Side-chain changes in an antibody Fv modelled against a Gemmataceae BON domain-containing protein

An arginine in a loop just beyond a helix is the most distinctive residue of this site on the target, a BON domain-containing protein from Gemmataceae. All structures and binding outcomes described here are computed predictions, and none has been measured.

Target sequence: MLHTPTGPVHVLPAHAAEPESTALLLAADIRLRHRGLLRELCIEVRDGGAVLHGHAVSYYGKQMALHEARRIGIAVVANRIVVDH

Starting antibody Fv: VH: EVQLQESGPSLVKPSQTLSLTCSVTGDSITDEDVSWIRKFPGNKLEYMGYIHTGDVKGYHPSLKSRISITRDTSKNQYYLQLNSVTTEDTATYYCARHPEPYWGQGTSVTVSS VL: DIVLTQSPATLSVTPGDSVSLSCRASQSLGIDLHWYQQKSHESPRLLIKYIRVRASGIPSRFSGSGSGTDFTLSINSVETEDFGMYFCQQYSDDIDTFGGGTKLEIK

Co-folded model of the target and the binder:
């Protein structure tokens, strides 16, 4: 399980159906925030940190995903986003 | 606090080009998308397109031949240009940022002779 | 293109009623189904993101549910401030689409 990021993050509704994982929602937020640069983003939780997966339009997009993950407090141990050339 | 505000003409004649400006205050526009959305009479919403860092753009297929979205980072502004307008382009036009729900207040544009 | 069909087009209710608004997608969606409210003379406001996550500051009487192609926005005990338009939206890498909207009006 990823650490909850710093700042106001509304993780889950209390009375809805089963909640989506925090990692799924954080990845969705980052992807939609940078939709022109990121096609797919997945945050894989591992012991000691997270691994980023997905597809980016450019190296800038790949680095922006890392920046966004770190900004919200995710300890990224590897960035395995593929740059589509 | 981030704010977006649309500006431009409220009346445009058919066959002319509609040009709108989205001015952003409270944040730099270098790292995020801005989208243009319009609301037709009858309350139907249409996503028109977006522009991102590095001038990466996407347009609605039905508008692709006559739409242009650009920006000027030194002025913290985005621009919408829609060529060859018809009365069917009468709408309220919004600029917005996603996934954070910052929408401008909208600007009403009527296309009429 | 993904088509979102909202029903009913208009829903007339008395304050205190509980209501459900439907959004049906032409193909299965992941979690990128969102709900907006637009009151008269206002810009759209995000209510629910990712099917069921309430946006910041949204009252608990609003909730979202569904999966696949069938999604629902529920308002438990409608208040006078809730009247207006409600739209579902899907986000995609190519182009977003909106549903046609449901007008919630006072009976």
């Amino acid at each position: 399980m990823l650490h909850t990021p710093t700042g106001p993050v509304h993780v889950l509704p209390a009375h809805a159906a089963e909640p989506e994982s925090t990692a799924l929602l954080l990845a969705a937020d980052i992807r939609l925030r940078h939709r022109g640069l990121l096609r797919e983003l997945c945050i894989e939780v591992r012991d000691g940190g997270a691994v980023l997966h997905g597809h980016a339009v450019s190296y800038y997009g790949k680095q922006m995903a890392l920046h966004e993950a770190r900004r919200i407090g995710i300890a990224v141990v590897a960035n395995r986003i593929v740059v589509d050339h | 606090e981030v704010q977006l505000q649309e500006s431009g003409p409220s009346l445009v004649k058919p066959s002319q080009t509609l040009s709108l400006t989205c001015s952003v205050t409270g944040d730099s526009i270098t790292d995020e998308d801005v989208s243009w959305i319009r609301k037709f009479p009858g309350n139907k919403l249409e996503y028109m397109g977006y522009i991102h860092t590095g001038d990466v753009k996407g347009y609605h297929p039905s508008l692709k031949s006559r739409i242009s979205i650009t920006r000027d980072t030194s002025k913290n502004q985005y621009y919408l240009q829609l060529n060859s307008v018809t009365t069917e382009d009468t709408a309220t036009y919004y600029c917005a940022r996603h996934p954070e729900p910052y929408w401008g207040q909208g600007t009403s544009v009527t296309v009429s002779s | 293109d993904i088509v979102l069909t909202q029903s009913p087009a208009t829903l007339s209710v008395t304050p205190g009623d509980s209501v459900s608004l439907s959004c049906r997608a032409s193909q299965s969606l992941g979690i990128d189904l969102h709900w907006y409210q637009q009151k008269s003379h206002e810009s759209p406001r995000l209510l629910i993101k990712y099917i069921r996550v309430r946006a910041s500051g949204i009252p608990s009487r609003f909730s979202g549910s569904g999966s696949g192609t069938d999604f629902t926005l529920s308002i438990n005990s409608v208040e006078t401030e809730d009247f207006g338009m409600y739209f579902c939206q899907q986000y995609s890498d190519d182009i977003d689409t909106f549903g046609g909207g449901t007008k919630l009006e006072i009976k």

Residues are numbered sequentially along each chain, not by an antibody scheme. At the start, that arginine, target R35, lies between the antibody chains, hydrogen bonded to heavy-chain Y47 and salt bridged to light-chain D96. Each candidate is built on and compared with the baseline, the best design so far.

The first candidate carries light-chain S92T in CDR-L3, where the serine backbone hydrogen bonds to target R35. Predicted binding is essentially unchanged, and serine stays. The threonine has no persistent contact, and light-chain R52 stops packing against target E20, which suggests that neither lost contact contributes much.

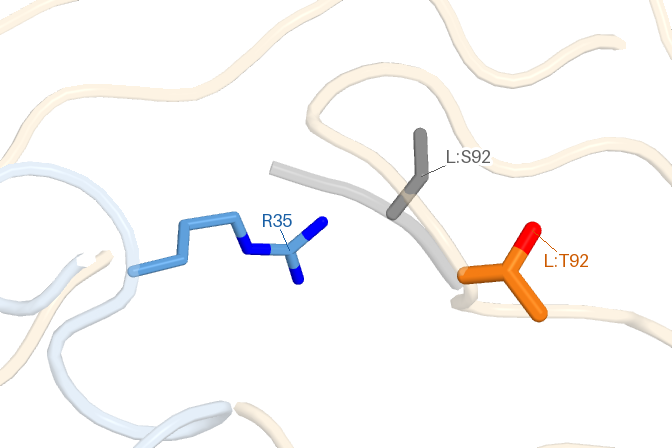
Light-chain S92T beside target R35, with the old side chain in gray, the new one in orange and the target in blue. The close-ups each come from a single predicted structure, whose polar contacts are dashed; the text counts only contacts that most of the models share.

Heavy-chain E32M replaces a CDR-H1 glutamate that lies against target R33 and forms a salt bridge with it. The change is predicted to leave binding about the same and is not kept. Methionine finds no lasting partner, so the ion pair may do little more than repay the cost of removing water from its charges.

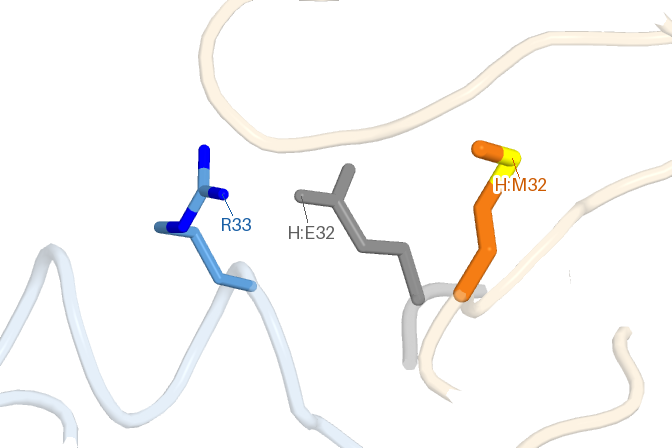
Heavy-chain E32M with target R33.

Also in CDR-H1, heavy-chain D31N alters an aspartate whose backbone hydrogen bonds to target H34. The predicted stability of the complex is similar, and the baseline stands. Asparagine only grazes target H34 and Y60, and the negative charge here appears dispensable.

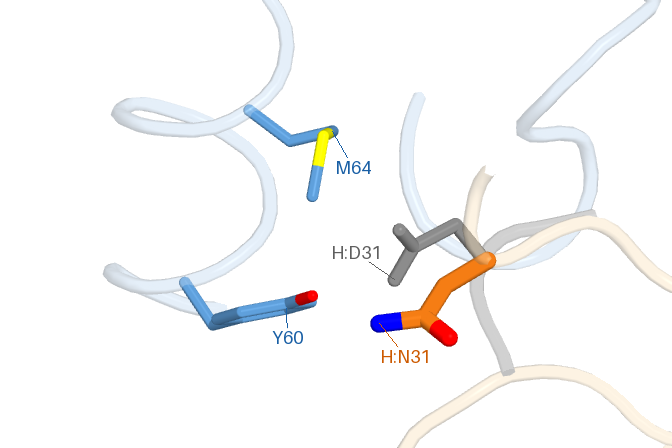
Heavy-chain D31N with target Y60 and M64.

Heavy-chain H52N changes a CDR-H2 histidine that hydrogen bonds to target H34 and rests against H34, G36 and L37. It is predicted to stabilize the complex and becomes the baseline. Asparagine retains the contact with target L37 and hydrogen bonds to the backbone of target R35, as heavy-chain D33 now does too. Heavy-chain V56 loses target G36, and light-chain D93 loses target R39. The smaller amide probably gives better access to the loop's main chain, outweighing the lost packing.

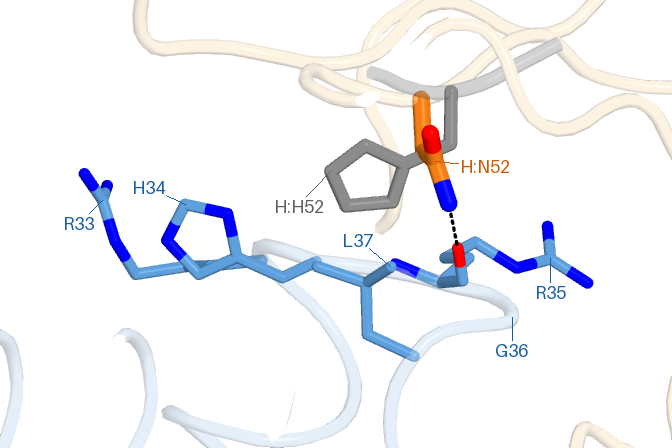
Heavy-chain H52N with target R33, H34, R35, G36 and L37.

The next candidate is light-chain D32Y + R52S + Y91A. In the baseline, D32 in CDR-L1 forms a salt bridge with target R31, R52 in CDR-L2 forms one with target E20, and Y91 in CDR-L3 touches target L32 and R35. Predicted binding is much stronger, and all three changes are carried forward.

The new tyrosine covers target A28 and L32 while hydrogen bonding to R31. The alanine still reaches target L32, whereas the new serine has no stable contact. Hydrogen bonds also appear from heavy-chain H98 to target R35 and from the light-chain S92 backbone to target R31. Tyrosine plausibly suits a nonpolar helix face edged by arginine, and the alanine may make room, but no single change can be credited.

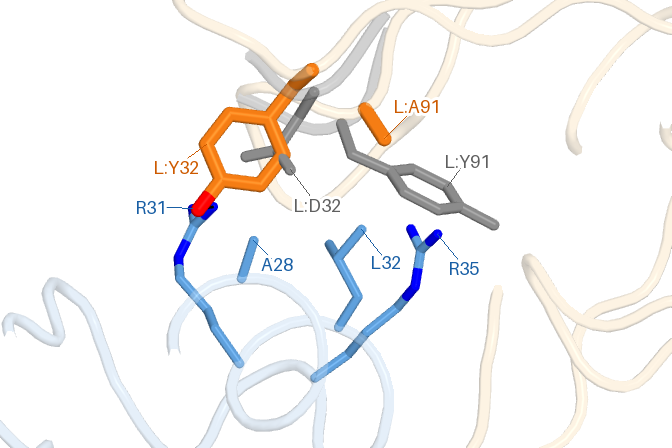
Light-chain D32Y and Y91A with target A28, R31, L32 and R35.

Heavy-chain Y50T + light-chain D96N replaces a CDR-H2 ring lying against target R35 and G36 and the CDR-L3 aspartate paired with R35. The combination is predicted to destabilize the complex greatly and is dropped. No reliable binding arrangement emerges, so new contacts cannot be assigned. A likely cause is that the arginine loses its aromatic cover and its countercharge together.

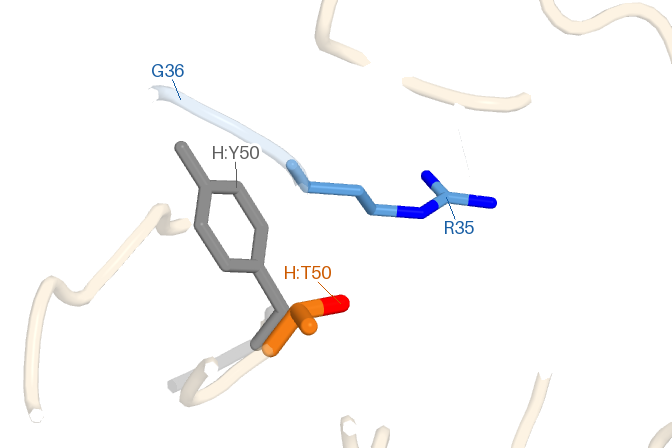
Heavy-chain Y50T, overlaid on the baseline pose, with target R35 and G36.

Heavy-chain T53N changes a CDR-H2 threonine in marginal contact with target H34, L37 and Y60. Predicted binding is comparable, so threonine remains. Asparagine hydrogen bonds to target H34, but heavy-chain H98 loses its bond to target R35, and the two effects may cancel.

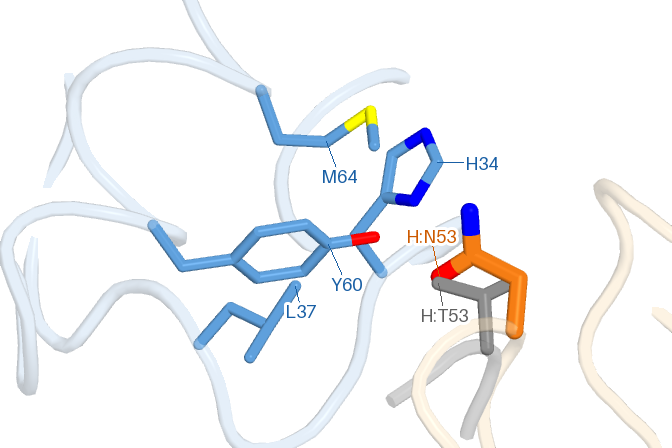
Heavy-chain T53N with target H34, L37, Y60 and M64.

Heavy-chain N52L + P99V replaces the asparagine that holds the target R35 backbone and touches L37, along with a CDR-H3 proline resting on target L32. This candidate is predicted to diminish binding sharply and is set aside. Leucine lies against target R33, H34 and R35, and valine against target D29 and R33. Heavy-chain D31 and D33 also gain polar contacts with target R33. These gains may not offset the backbone hydrogen bond that a leucine side chain cannot make, although the valine could also be responsible.

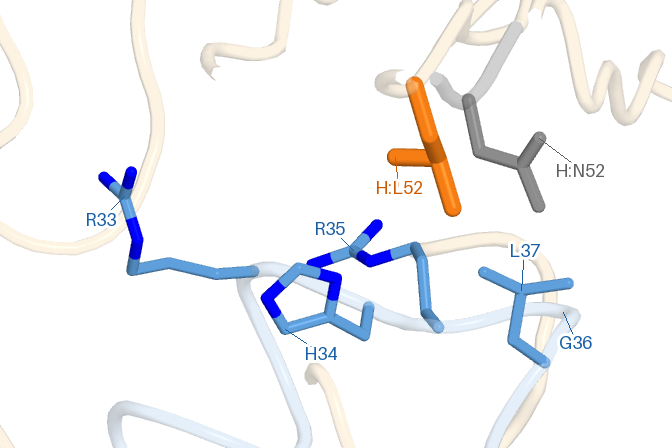
Heavy-chain N52L with the target segment from R33 to L37.

Heavy-chain T53L + heavy-chain H98Y + light-chain Y32W enlarges three side chains. The threonine skims target H34, L37 and Y60, the CDR-H3 histidine hydrogen bonds to target R35, and the tyrosine covers target A28 and L32 while bonding to R31. Predicted binding is much weaker, and the baseline is retained. Leucine now packs among target H34, L37, Y60 and M64, but the new tyrosine and tryptophan meet target R35 and R31, respectively, without hydrogen bonds. Light-chain I31 and A91 also lose their helix contacts. The added bulk may displace well-fitted groups, though the individual effects are unresolved.

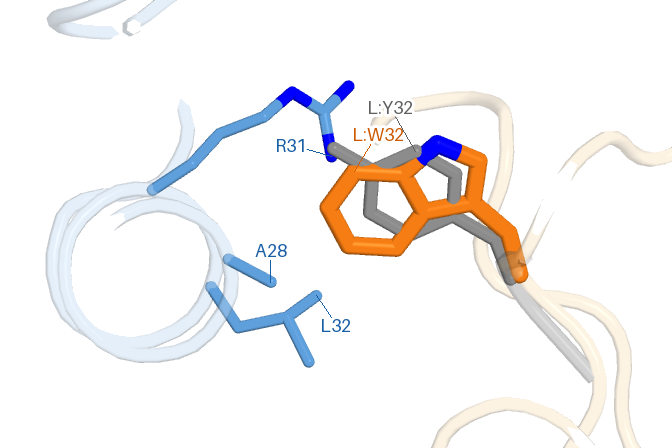
Light-chain Y32W with target A28, R31 and L32, the baseline binder overlaid on the new pose.

Light-chain Y50W changes a CDR-L2 tyrosine that lies across target L25, A28, D29 and L32, hydrogen bonding to the D29 side chain and the backbone of A28 and D29. It is predicted to destabilize the complex severely and is not adopted. Tryptophan touches the same residues but makes none of those hydrogen bonds. Because the change is made alone, it points to the tyrosine hydroxyl as an anchor that a larger ring cannot replace.

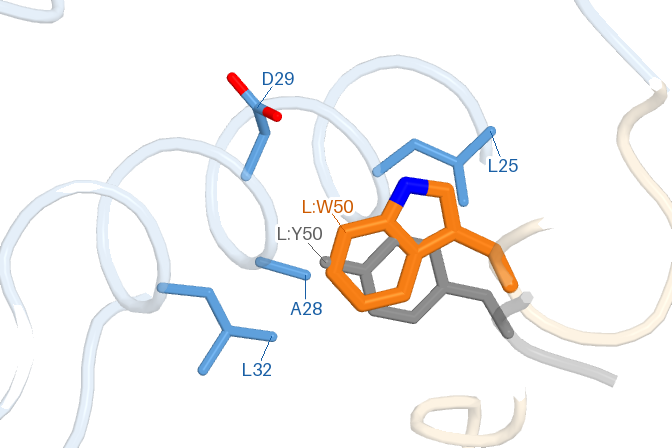
Light-chain Y50W with target L25, A28, D29 and L32.

Light-chain I31L + Y50V + D93L alters the same tyrosine, a CDR-L1 isoleucine touching target L24, and a CDR-L3 aspartate at the fringe of target R31 and R35. Predicted binding is far weaker, and the changes are discarded. The antibody cannot be placed on the target with confidence. Valine has neither ring nor hydroxyl, which could account for this, but the leucines may contribute.

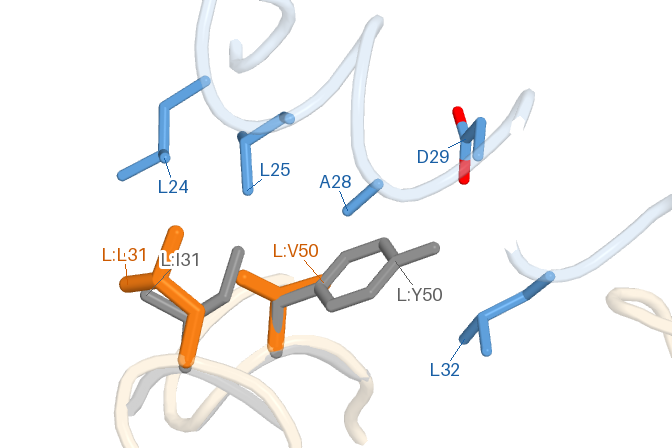
Light-chain Y50V and I31L, overlaid on the baseline pose, with target L24, L25, A28, D29 and L32.

Light-chain Y50V + D94T pairs the replacement of that helix-bound tyrosine with a change in CDR-L3, where the aspartate backbone hydrogen bonds to target R35. The pair is predicted to diminish binding greatly, leaving the baseline in place. The binding geometry is again uncertain. Loss of the tyrosine is the feature shared with the previous two candidates and is the simplest explanation, although D94T is not tested alone.

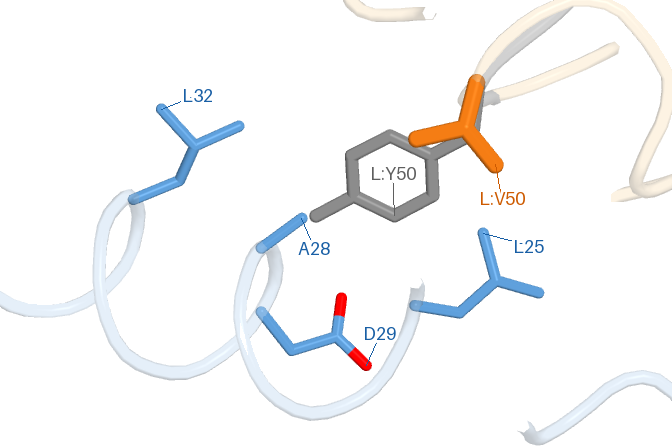
Light-chain Y50V, overlaid on the baseline pose, with target L25, A28, D29 and L32.

In heavy-chain N52R + light-chain S92N, the original asparagine engages target L37 and the R35 backbone, and the serine bonds through its own backbone to target R31. Predicted binding is weaker, and neither change is kept. Light-chain N92 preserves its backbone bond, while the arginine bonds to target H34 and lies against H34 and L37. Suspicion therefore falls on the arginine, which, like histidine and leucine here, makes no bond to the target R35 backbone.

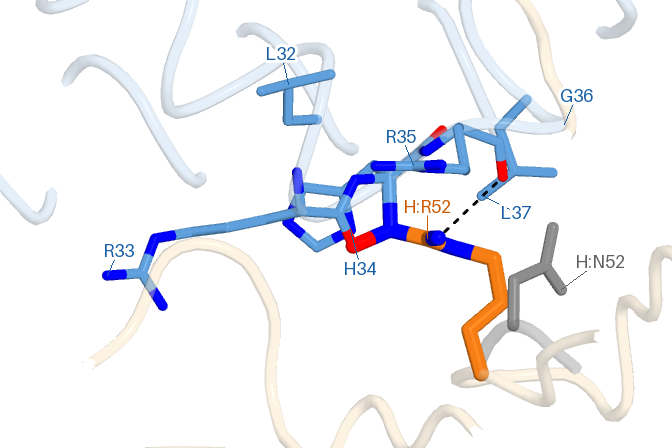
Heavy-chain N52R with the target segment from L32 to L37.

Light-chain I31V + Y32L + S92F changes the isoleucine on target L24, the tyrosine on target A28, R31 and L32, and the serine bonded to target R31. It is predicted to destabilize the complex substantially and is dropped. Valine and phenylalanine merely brush target L24 and R31, respectively, and leucine retains only target L32. Light-chain V53 also leaves target L25. New polar contacts form, including a salt bridge from light-chain D94 to target R31, but they apparently cannot make up for the thinner coverage of the helix.

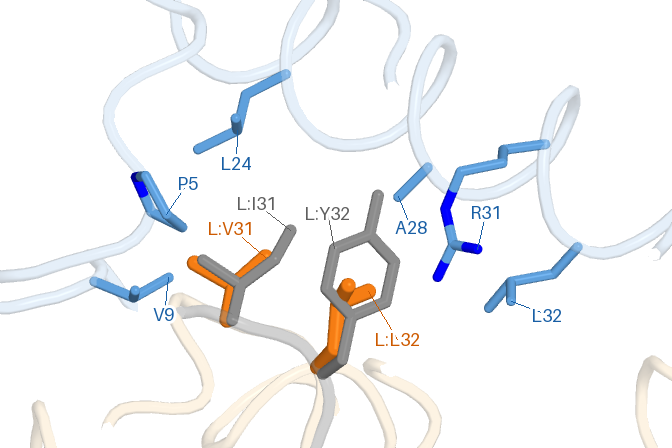
Light-chain Y32L and I31V near target L24, A28, R31 and L32, the baseline binder overlaid on the new pose.

Heavy-chain D31S + P99D replaces an aspartate that now only skirts target R33 and H34, and the proline on target L32. The candidate is predicted to boost binding, and both changes enter the baseline. The new aspartate packs against target R33 and forms a salt bridge with it, while the serine backbone hydrogen bonds to the same residue. Heavy-chain E32 adds packing there, and heavy-chain D33 pairs with it backbone to backbone. The bonds from heavy-chain H98 to target R35 and light-chain S92 to target R31 are lost. Closer enclosure of target R33 probably explains the gain, which belongs to the pair.

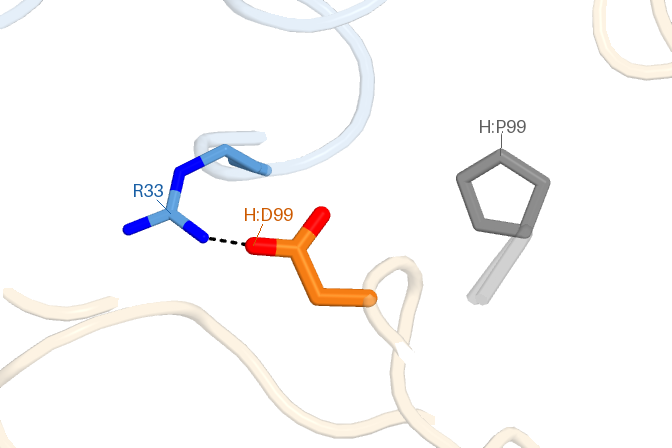
Heavy-chain P99D with target R33, the baseline binder overlaid on the new pose.

Heavy-chain D99N neutralizes the aspartate now paired with target R33. Predicted binding is about equal, and aspartate stays. Asparagine still lies against that arginine without the salt bridge, while heavy-chain H98 ceases to pack against it. The preceding gain therefore seems not to depend on the charge.

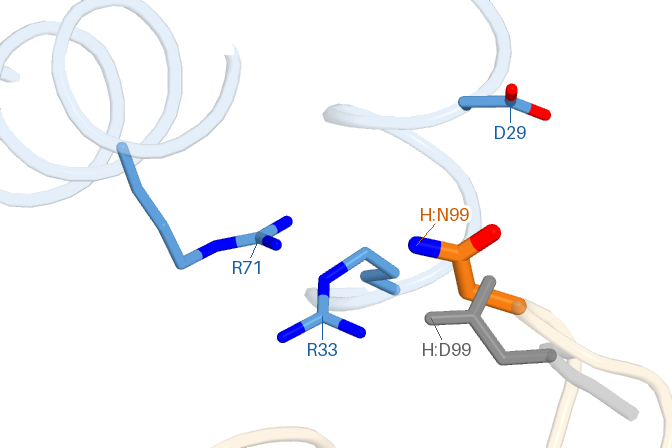
Heavy-chain D99N with target D29, R33 and R71.

Light-chain S92P + D96I changes a serine now scarcely in contact with target R31 and the aspartate salt bridged to target R35. Predicted binding is much weaker, and the baseline holds. No dependable pose is available to inspect. Proline may distort CDR-L3, but both candidates lacking light-chain D96 fare poorly, suggesting that target R35 needs this countercharge.

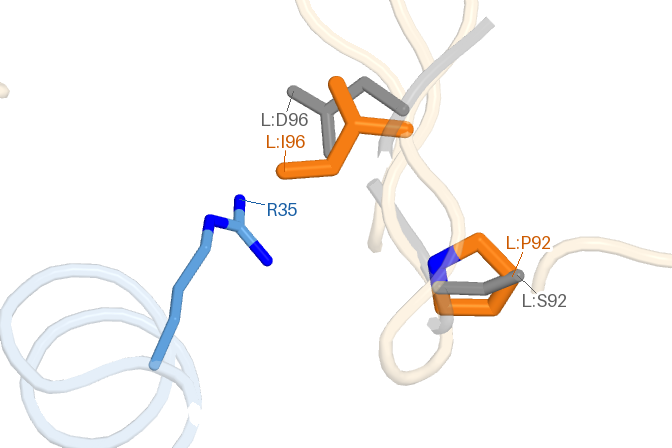
Light-chain D96I and S92P with target R35.

The best design overall combines heavy-chain D31S + H52N + P99D with light-chain D32Y + R52S + Y91A. Its predicted binding is much stronger than that of the starting Fv, and its interface is modelled with moderate confidence.

Final sequence: VH: EVQLQESGPSLVKPSQTLSLTCSVTGDSITSEDVSWIRKFPGNKLEYMGYINTGDVKGYHPSLKSRISITRDTSKNQYYLQLNSVTTEDTATYYCARHDEPYWGQGTSVTVSS VL: DIVLTQSPATLSVTPGDSVSLSCRASQSLGIYLHWYQQKSHESPRLLIKYISVRASGIPSRFSGSGSGTDFTLSINSVETEDFGMYFCQQASDDIDTFGGGTKLEIK

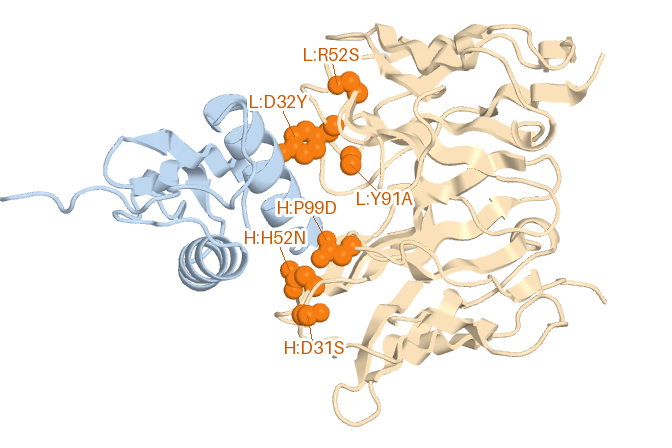
The whole final complex, with the target in pale blue, the binder in pale orange and side chains that differ from the start as orange spheres.

Along the target helix, the predictions favor tyrosines that combine packing with hydrogen bonding: light-chain Y50 at target D29, the most directly supported, and light-chain Y32 at target A28, R31 and L32. The nonpolar light-chain I31, V53 and A91 complete that surface. Around target R35, they favor an acid at light-chain position 96 and the rings of heavy-chain Y47 and Y50, although none is tested alone, with a compact amide at heavy-chain position 52 to bind the loop backbone. Near target R33, they favor small polar residues at heavy-chain positions 31 and 99, with charge apparently optional. The changes to avoid are those that trade the hydrogen bonds of the light-chain tyrosines or heavy-chain N52 for bulk or nonpolar contact, and those that deprive target R35 of its acidic partner.